# Designing an antibody against a UbiC transcription regulator-associated domain

One isoleucine, set in a loop beside several acidic residues, touches both chains of the starting antibody Fv. It belongs to the target, a UbiC transcription regulator-associated domain-containing protein from Paenibacillaceae.

Target sequence: MPISKYESKFPPVEVFLTRFFDFESDILIFEQETKIPIPTISKGDIIELFEDDYVVKERKFAFNEDAFFTIYRIEMLDF

Starting design: VH: EVQLVQSGAEVKKPGASVKVSCKASGYRFTFAFYHWVRQAPGQGLEWIGYILPFDGRTTYRRKFQGRVTMTADTSTSTVYMELSSLRSEDTAVYYCAREGFFYNDLAYWGQGTLVTVSS VL: DVQVTQSPSSLSASVGDRVTITCRSSQSFYERFGRNLFSWYLHKPGKAPQLLIYEASKLDSGVPDRFSGSGSGTDFTLTISSLQPEDFATYYCQQRFKSEITFGQGTKVEIK

Here is the predicted structure of the unmutated complex.
Amino acid sequence: MPISKYESKFPPVEVFLTRFFDFESDILIFEQETKIPIPTISKGDIIELFEDDYVVKERKFAFNEDAFFTIYRIEMLDF
Amino acid sequence: EVQLVQSGAEVKKPGASVKVSCKASGYRFTFAFYHWVRQAPGQGLEWIGYILPFDGRTTYRRKFQGRVTMTADTSTSTVYMELSSLRSEDTAVYYCAREGFFYNDLAYWGQGTLVTVSS
Amino acid sequence: DVQVTQSPSSLSASVGDRVTITCRSSQSFYERFGRNLFSWYLHKPGKAPQLLIYEASKLDSGVPDRFSGSGSGTDFTLTISSLQPEDFATYYCQQRFKSEITFGQGTKVEIK
């Protein structure tokens, strides 16, 4: 097992928080906290949450001392 | 624990502007929604609007659109509310509040900032 | 605009009394996932407001179980089953409709 002689300014990221907000109202639809990253979802992609389809309208990422944050703003697809 | 510490009381003349600050402790500043709520003397709570520091997006109640500006400084974990063209009816205690874990509930509140508008 | 009407505007009560406060909203709003975006707050002079109940009936952490909330649609109720000395305060209901928040006008609970 190699021992690194270089230290990061921050500890390794151990928390990944992903939040999905309704695009129009900013009401939280779903959030997931994980210990490993989840695959990113691109603007324009379709995601199913609770049996409804949503289009990703916006996404933003933030990285801080101990967590990686992802916000998606999504809009429900109606017929 | 989340704590919200607001700037001190202000006395202003009609027509001036006021900028109130709200410094948040804790590590999730940029991801949280911050609201401003005021209470005029003898009145109830009145919601003004919110900001998400993550991208700077704001929503204001219609009656304040054009007079209120909310901003955030992620380097200092501070949100600001500026209210312009002050009138005597803007005299109130102004609170900042942060949404809780499940969003949309105003779970954390600052101590309030008294803004007095008088001739 | 959403109107939220709270009643009564004030009441006098003794320690141990059962207290009921009601709110009626001009608009019913359910978010996609069945969340009833309706909350209750306690406010004492010189202190910050305190969240009591969220999503109509869920107690915030650390709130005593003598507080309970109920209701759906446009009619909501806060109940204090046995009023305590620390419960004399002004209570506000709050509804979120889309992106906007509206408070009721408040109910002042005073010692008899």

Every structure and every change in binding here comes from computation, not measurement. Antibody residues are marked VH or VL, and unmarked residues are the target's. Numbering runs sequentially along each chain. Each mutant is compared with its parent, the best design so far.

## Mutant 1

Problem: What does VH F101R, a charge in place of a ring in CDR-H3, do?

Solution: Predicted affinity increases, and the substitution is kept. VH Phe101 only packs against Glu31, whereas the arginine forms salt bridges with Glu31 and Glu33 and a backbone hydrogen bond with Arg19. Pairing with two acids probably outweighs the nearby positive charge of Arg19.

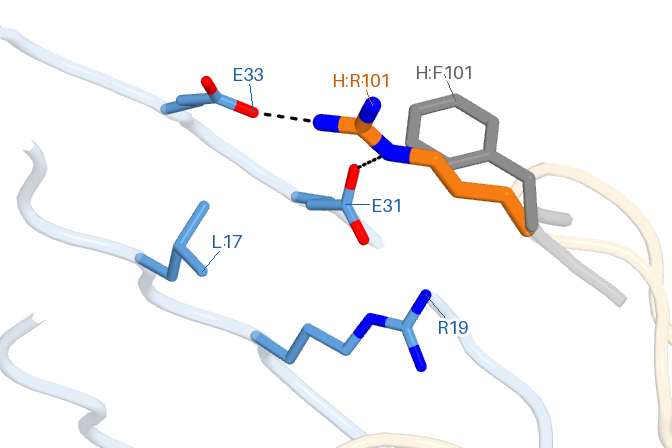
VH F101R, with the old side chain gray, the new one orange, and target Leu17, Arg19, Glu31 and Glu33 blue. Throughout, dashed lines are the polar contacts of just the one model drawn; the description keeps to bonds found in a majority of the models.

## Mutant 2

Problem: How do VH D55G, VH N104L and VL R35K fare together?

Solution: They are predicted to be strongly deleterious, so the parent stays. In the parent, VH Asp55 pairs with Arg73, while VH Asn104 and VL Arg35 hydrogen-bond to the Leu28 backbone. The mutant cannot be placed reliably, so loss of these polar links is only a plausible cause.

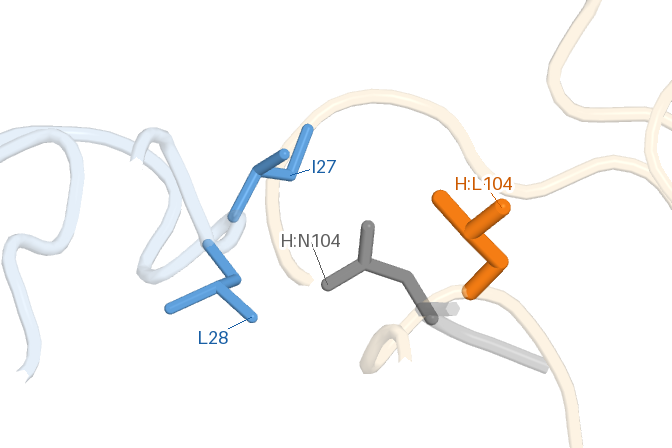
VH N104L, overlaid on the parent's pose beside Ile27 and Leu28.

## Mutant 3

Problem: What follows from VH D55S, VL E31Q and VL S99T?

Solution: The mutant underperforms in silico and is dropped. VH Ser55 loses the Arg73 salt bridge and merely grazes Lys60, and VH Asn104 loses its bond to Leu28. Contacts at the two VL positions are unchanged, which points toward the VH losses.

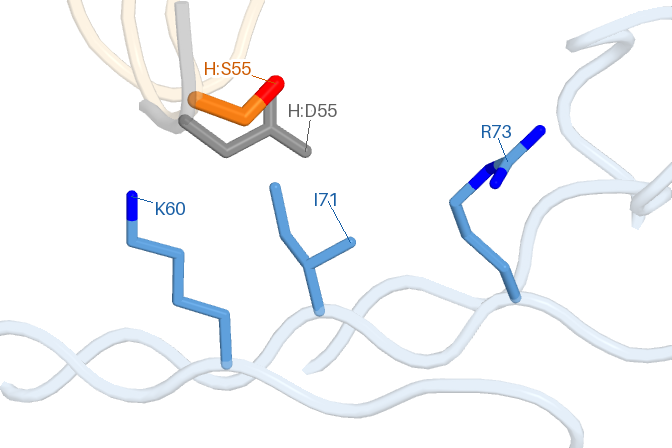
VH D55S near Lys60, Ile71 and Arg73.

## Mutant 4

Problem: What is the effect of VH R57E with VL R96W and VL K98Q?

Solution: Predicted affinity decreases sharply, and the parent stands. Its VH Arg57 and VL Lys98 pair with Glu58 and Glu24 respectively, and VL Arg96 bonds to the Ser25 backbone. No trustworthy pose emerges for the mutant, but removing three positive charges probably suits this acidic surface poorly.

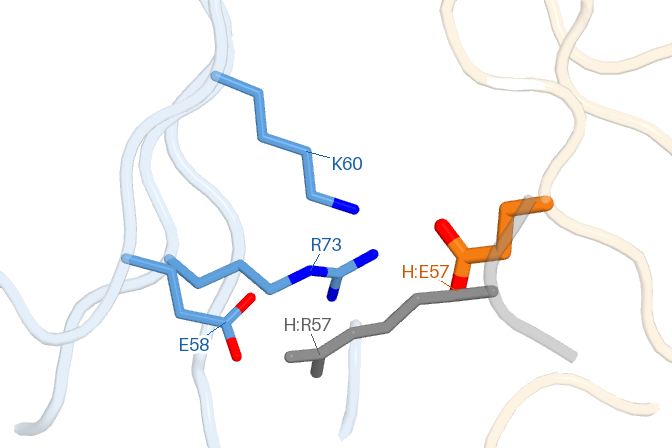
VH R57E near Glu58, Lys60 and Arg73.

## Mutant 5

Problem: How does the combination of VH F31I, VH F54I and VL R32K compare?

Solution: It is superior by the score and becomes the parent. Both isoleucines touch fewer residues than the rings did, but keep their backbone hydrogen bonds, VH Ile31 with Arg19 and VH Ile54 with Lys60. VL Lys32 still rests against Met76 and adds a salt bridge to Asp22. No single substitution can be credited.

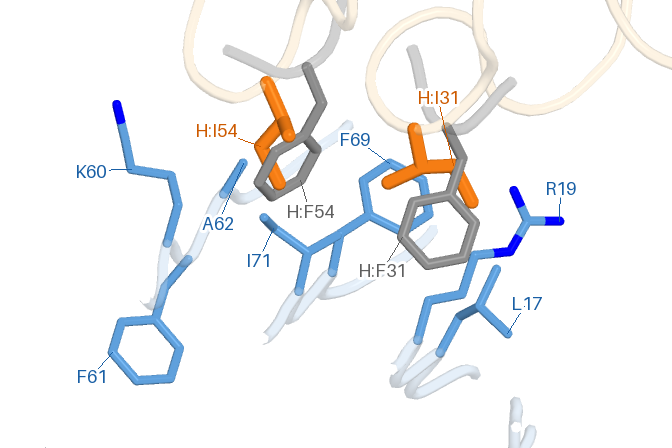
VH F31I and VH F54I among Leu17, Arg19, Lys60, Phe69 and Ile71.

## Mutant 6

Problem: What does VL K32Y do in CDR-L1?

Solution: It is predicted to be neutral and is not kept. Tyrosine gives up Asp22 and Met76 to lie against Ile27, suggesting that the salt bridge is replaceable.

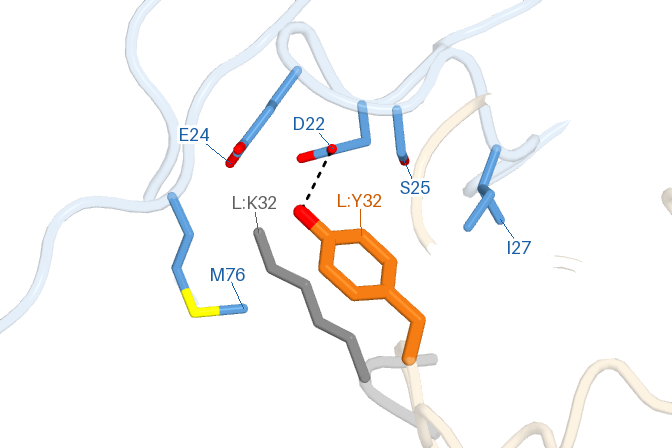
VL K32Y near Asp22, Ile27 and Met76.

## Mutant 7

Problem: How does VH Y103N in CDR-H3 fare?

Solution: It outperforms the parent in silico and is carried forward. Neither side chain holds a stable contact with the target, so the contacts leave this gain unexplained.

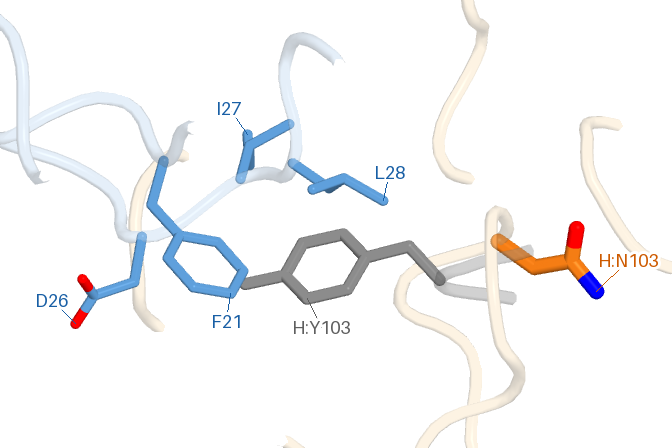
VH Y103N with Phe21, Asp26, Ile27 and Leu28.

## Mutant 8

Problem: What happens with VH D55Y, VL F33V and VL R96N?

Solution: The mutant is far inferior by the score and is discarded. In the parent, VL Phe33 lies against Asp22, Ile29 and Tyr54, a patch that valine may be too small to cover. The links from VH Asp55 to Arg73 and VL Arg96 to Ser25 are also at stake. The mutant's pose is too uncertain to show what is lost.

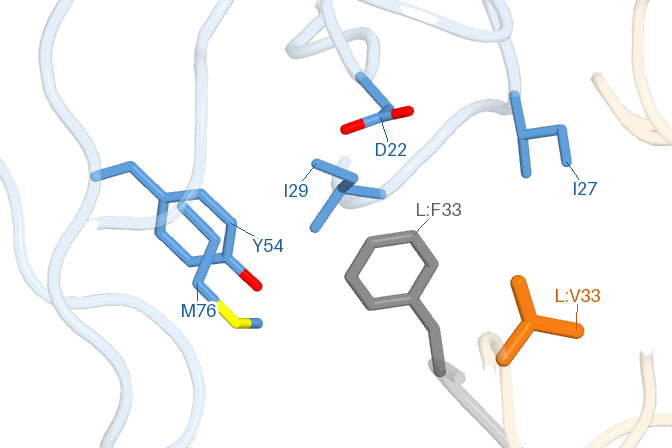
VL F33V, overlaid on the parent's pose near Asp22, Ile29 and Tyr54.

## Mutant 9

Problem: What comes of VH A32F, a larger side chain in CDR-H1?

Solution: It is predicted to be beneficial and joins the parent. Alanine scarcely reaches Arg19, whereas phenylalanine packs against it, plausibly covering part of that long side chain. Nearby, VH Tyr27 gains contact with Glu65 and VH Thr30 leaves Phe69, so the effect may be partly indirect.

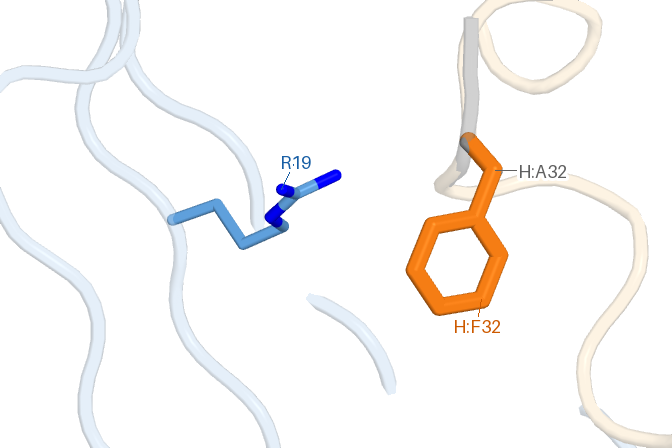
VH A32F beside Arg19.

## Mutant 10

Problem: How do VH L52M, VH D55Q and VH F102L perform together?

Solution: Predicted affinity decreases, and none is kept. VH Met52 packs more fully against Phe21 and Ile71, and VH position 102 remains peripheral. However, VH Gln55 loses the Arg73 salt bridge, and VH Arg57 switches from Glu58 to Asp26. Disturbed charge pairing may cost more than the packing returns.

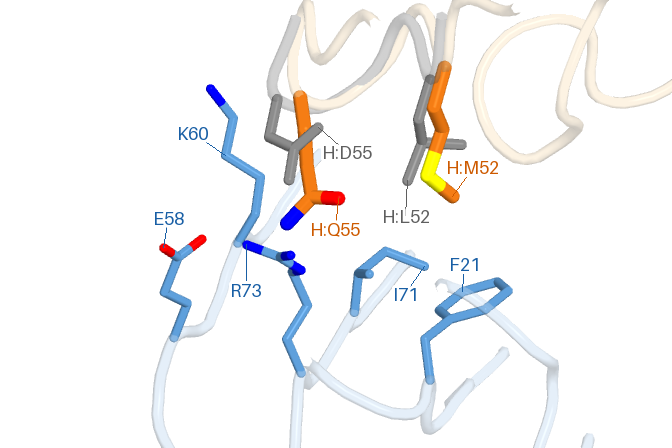
VH D55Q and VH L52M near Phe21, Glu58, Ile71 and Arg73.

## Mutant 11

Problem: What does VH I54F, restoring the ring in CDR-H2, do?

Solution: Predicted affinity is about the same, so isoleucine stays. Both side chains contact Lys60, Ala62 and Ile71, and the ring adds Phe61 and Phe69. The smaller hydrophobic residue apparently suffices.

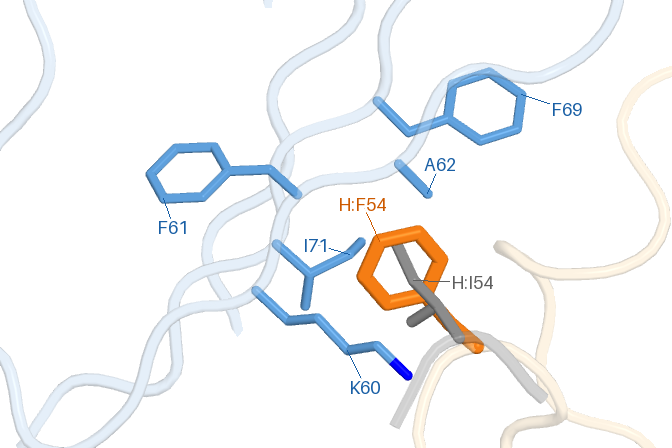
VH I54F among Lys60, Phe61, Ala62, Phe69 and Ile71.

## Mutant 12

Problem: How does the reversal VH N103Y fare?

Solution: It is predicted to be neutral, and asparagine remains. VH Asn103 only brushes Leu28, and tyrosine finds no lasting partner. Elsewhere, VH Arg28 trades Glu33 for Asp66. The earlier advantage of asparagine does not recur, so it may depend on the surrounding sequence.

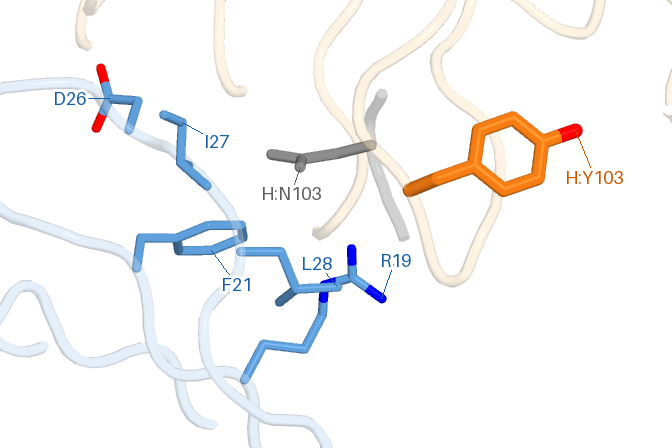
VH N103Y with Arg19, Phe21, Asp26, Ile27 and Leu28.

## Mutant 13

Problem: What is the effect of VH R28H in CDR-H1?

Solution: It roughly ties with the parent in silico and is set aside. Histidine loses the Glu33 salt bridge and a backbone hydrogen bond with Asn64, but packs against Leu17 as well as Phe69. Nonpolar contact may offset the polar losses.

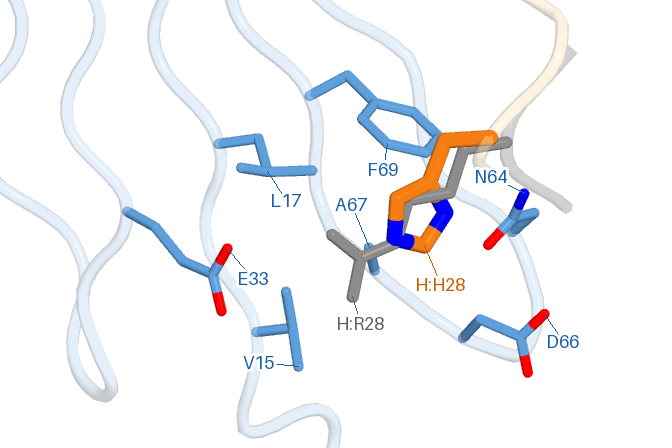
VH R28H near Leu17, Glu33, Asn64 and Phe69.

## Mutant 14

Problem: What follows from VH R28W, VH I54F and VL K32W?

Solution: Predicted affinity increases, and all three are kept. VH Trp28 exchanges the arginine's polar links for a hydrophobic patch of Val15, Leu17, Ala67 and Phe69. VH Phe54 again reaches Phe61 and Phe69, and VL Trp32 contacts Ile27 instead of Met76. Because VH I54F alone is neutral, the tryptophans are the likelier contributors, though neither is tested separately.

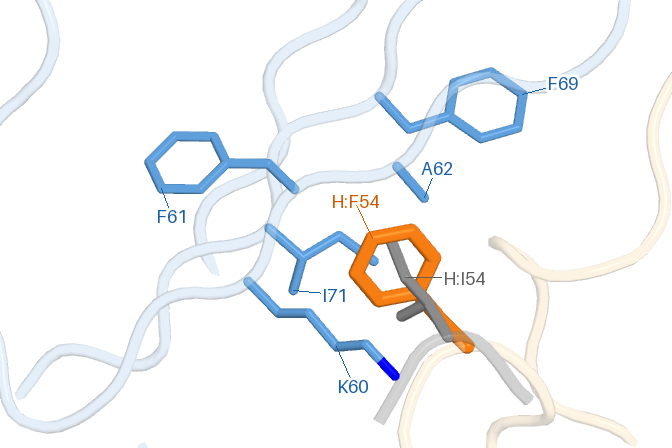
VH I54F against Lys60, Phe61, Ala62, Phe69 and Ile71.

## Mutant 15

Problem: How do VH F32D, VH D55K and VL R96F fare?

Solution: The mutant greatly underperforms in silico and is rejected. In the parent, VH Phe32 now only skims Arg19, VH Asp55 pairs with Arg73, and VL Arg96 bonds to the Ser25 backbone. Lysine could repel Arg73, and a phenylalanine side chain cannot donate that hydrogen bond. Without a dependable pose, these explanations remain inferences.

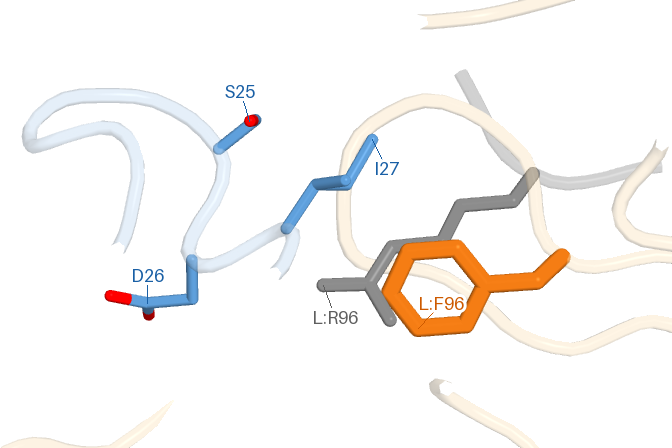
VL R96F near Ser25, Asp26 and Ile27.

## What the target wants

Mutant 14 is the best design, far superior to the start by the score. It carries VH R28W, F31I, A32F, F101R and Y103N, together with VL R32W.

Final design: VH: EVQLVQSGAEVKKPGASVKVSCKASGYWFTIFFYHWVRQAPGQGLEWIGYILPFDGRTTYRRKFQGRVTMTADTSTSTVYMELSSLRSEDTAVYYCAREGRFNNDLAYWGQGTLVTVSS VL: DVQVTQSPSSLSASVGDRVTITCRSSQSFYEWFGRNLFSWYLHKPGKAPQLLIYEASKLDSGVPDRFSGSGSGTDFTLTISSLQPEDFATYYCQQRFKSEITFGQGTKVEIK

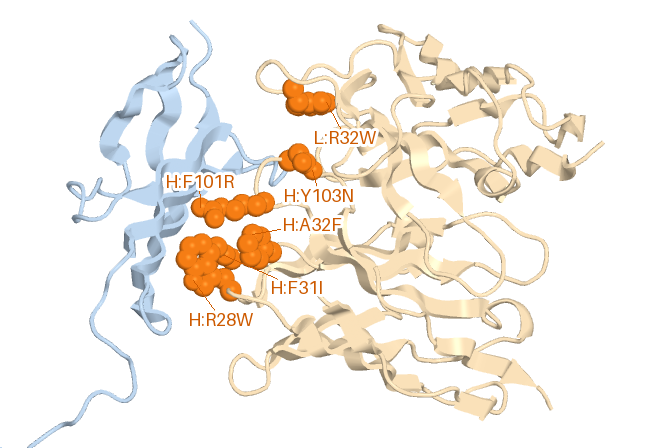
The final complex, with the target pale blue, the binder pale orange, and side chains that differ from the start as orange spheres.

Along the target's strands, the predictions favor VH Arg101 facing Glu31 and Glu33, and phenylalanine over alanine at VH 32, near Arg19. Single substitutions support both. Hydrophobic side chains at VH 28, 31 and 54 surround Phe69, with either isoleucine or phenylalanine serving at VH 54.

Around the Ile27 loop, the favored design combines aromatic residues at VL 32 and 33 with hydrogen-bond donors to the target backbone: VH Asn104, VL Arg35 and VL Arg96. Salt bridges join VH Asp55 to Arg73, VH Arg57 to Glu58, and VL Lys98 to Glu24.

The predictions argue against stripping out these polar partners, even for more packing. Every mutant that replaces VH Asp55 or VL Arg96 underperforms, although always with other substitutions present.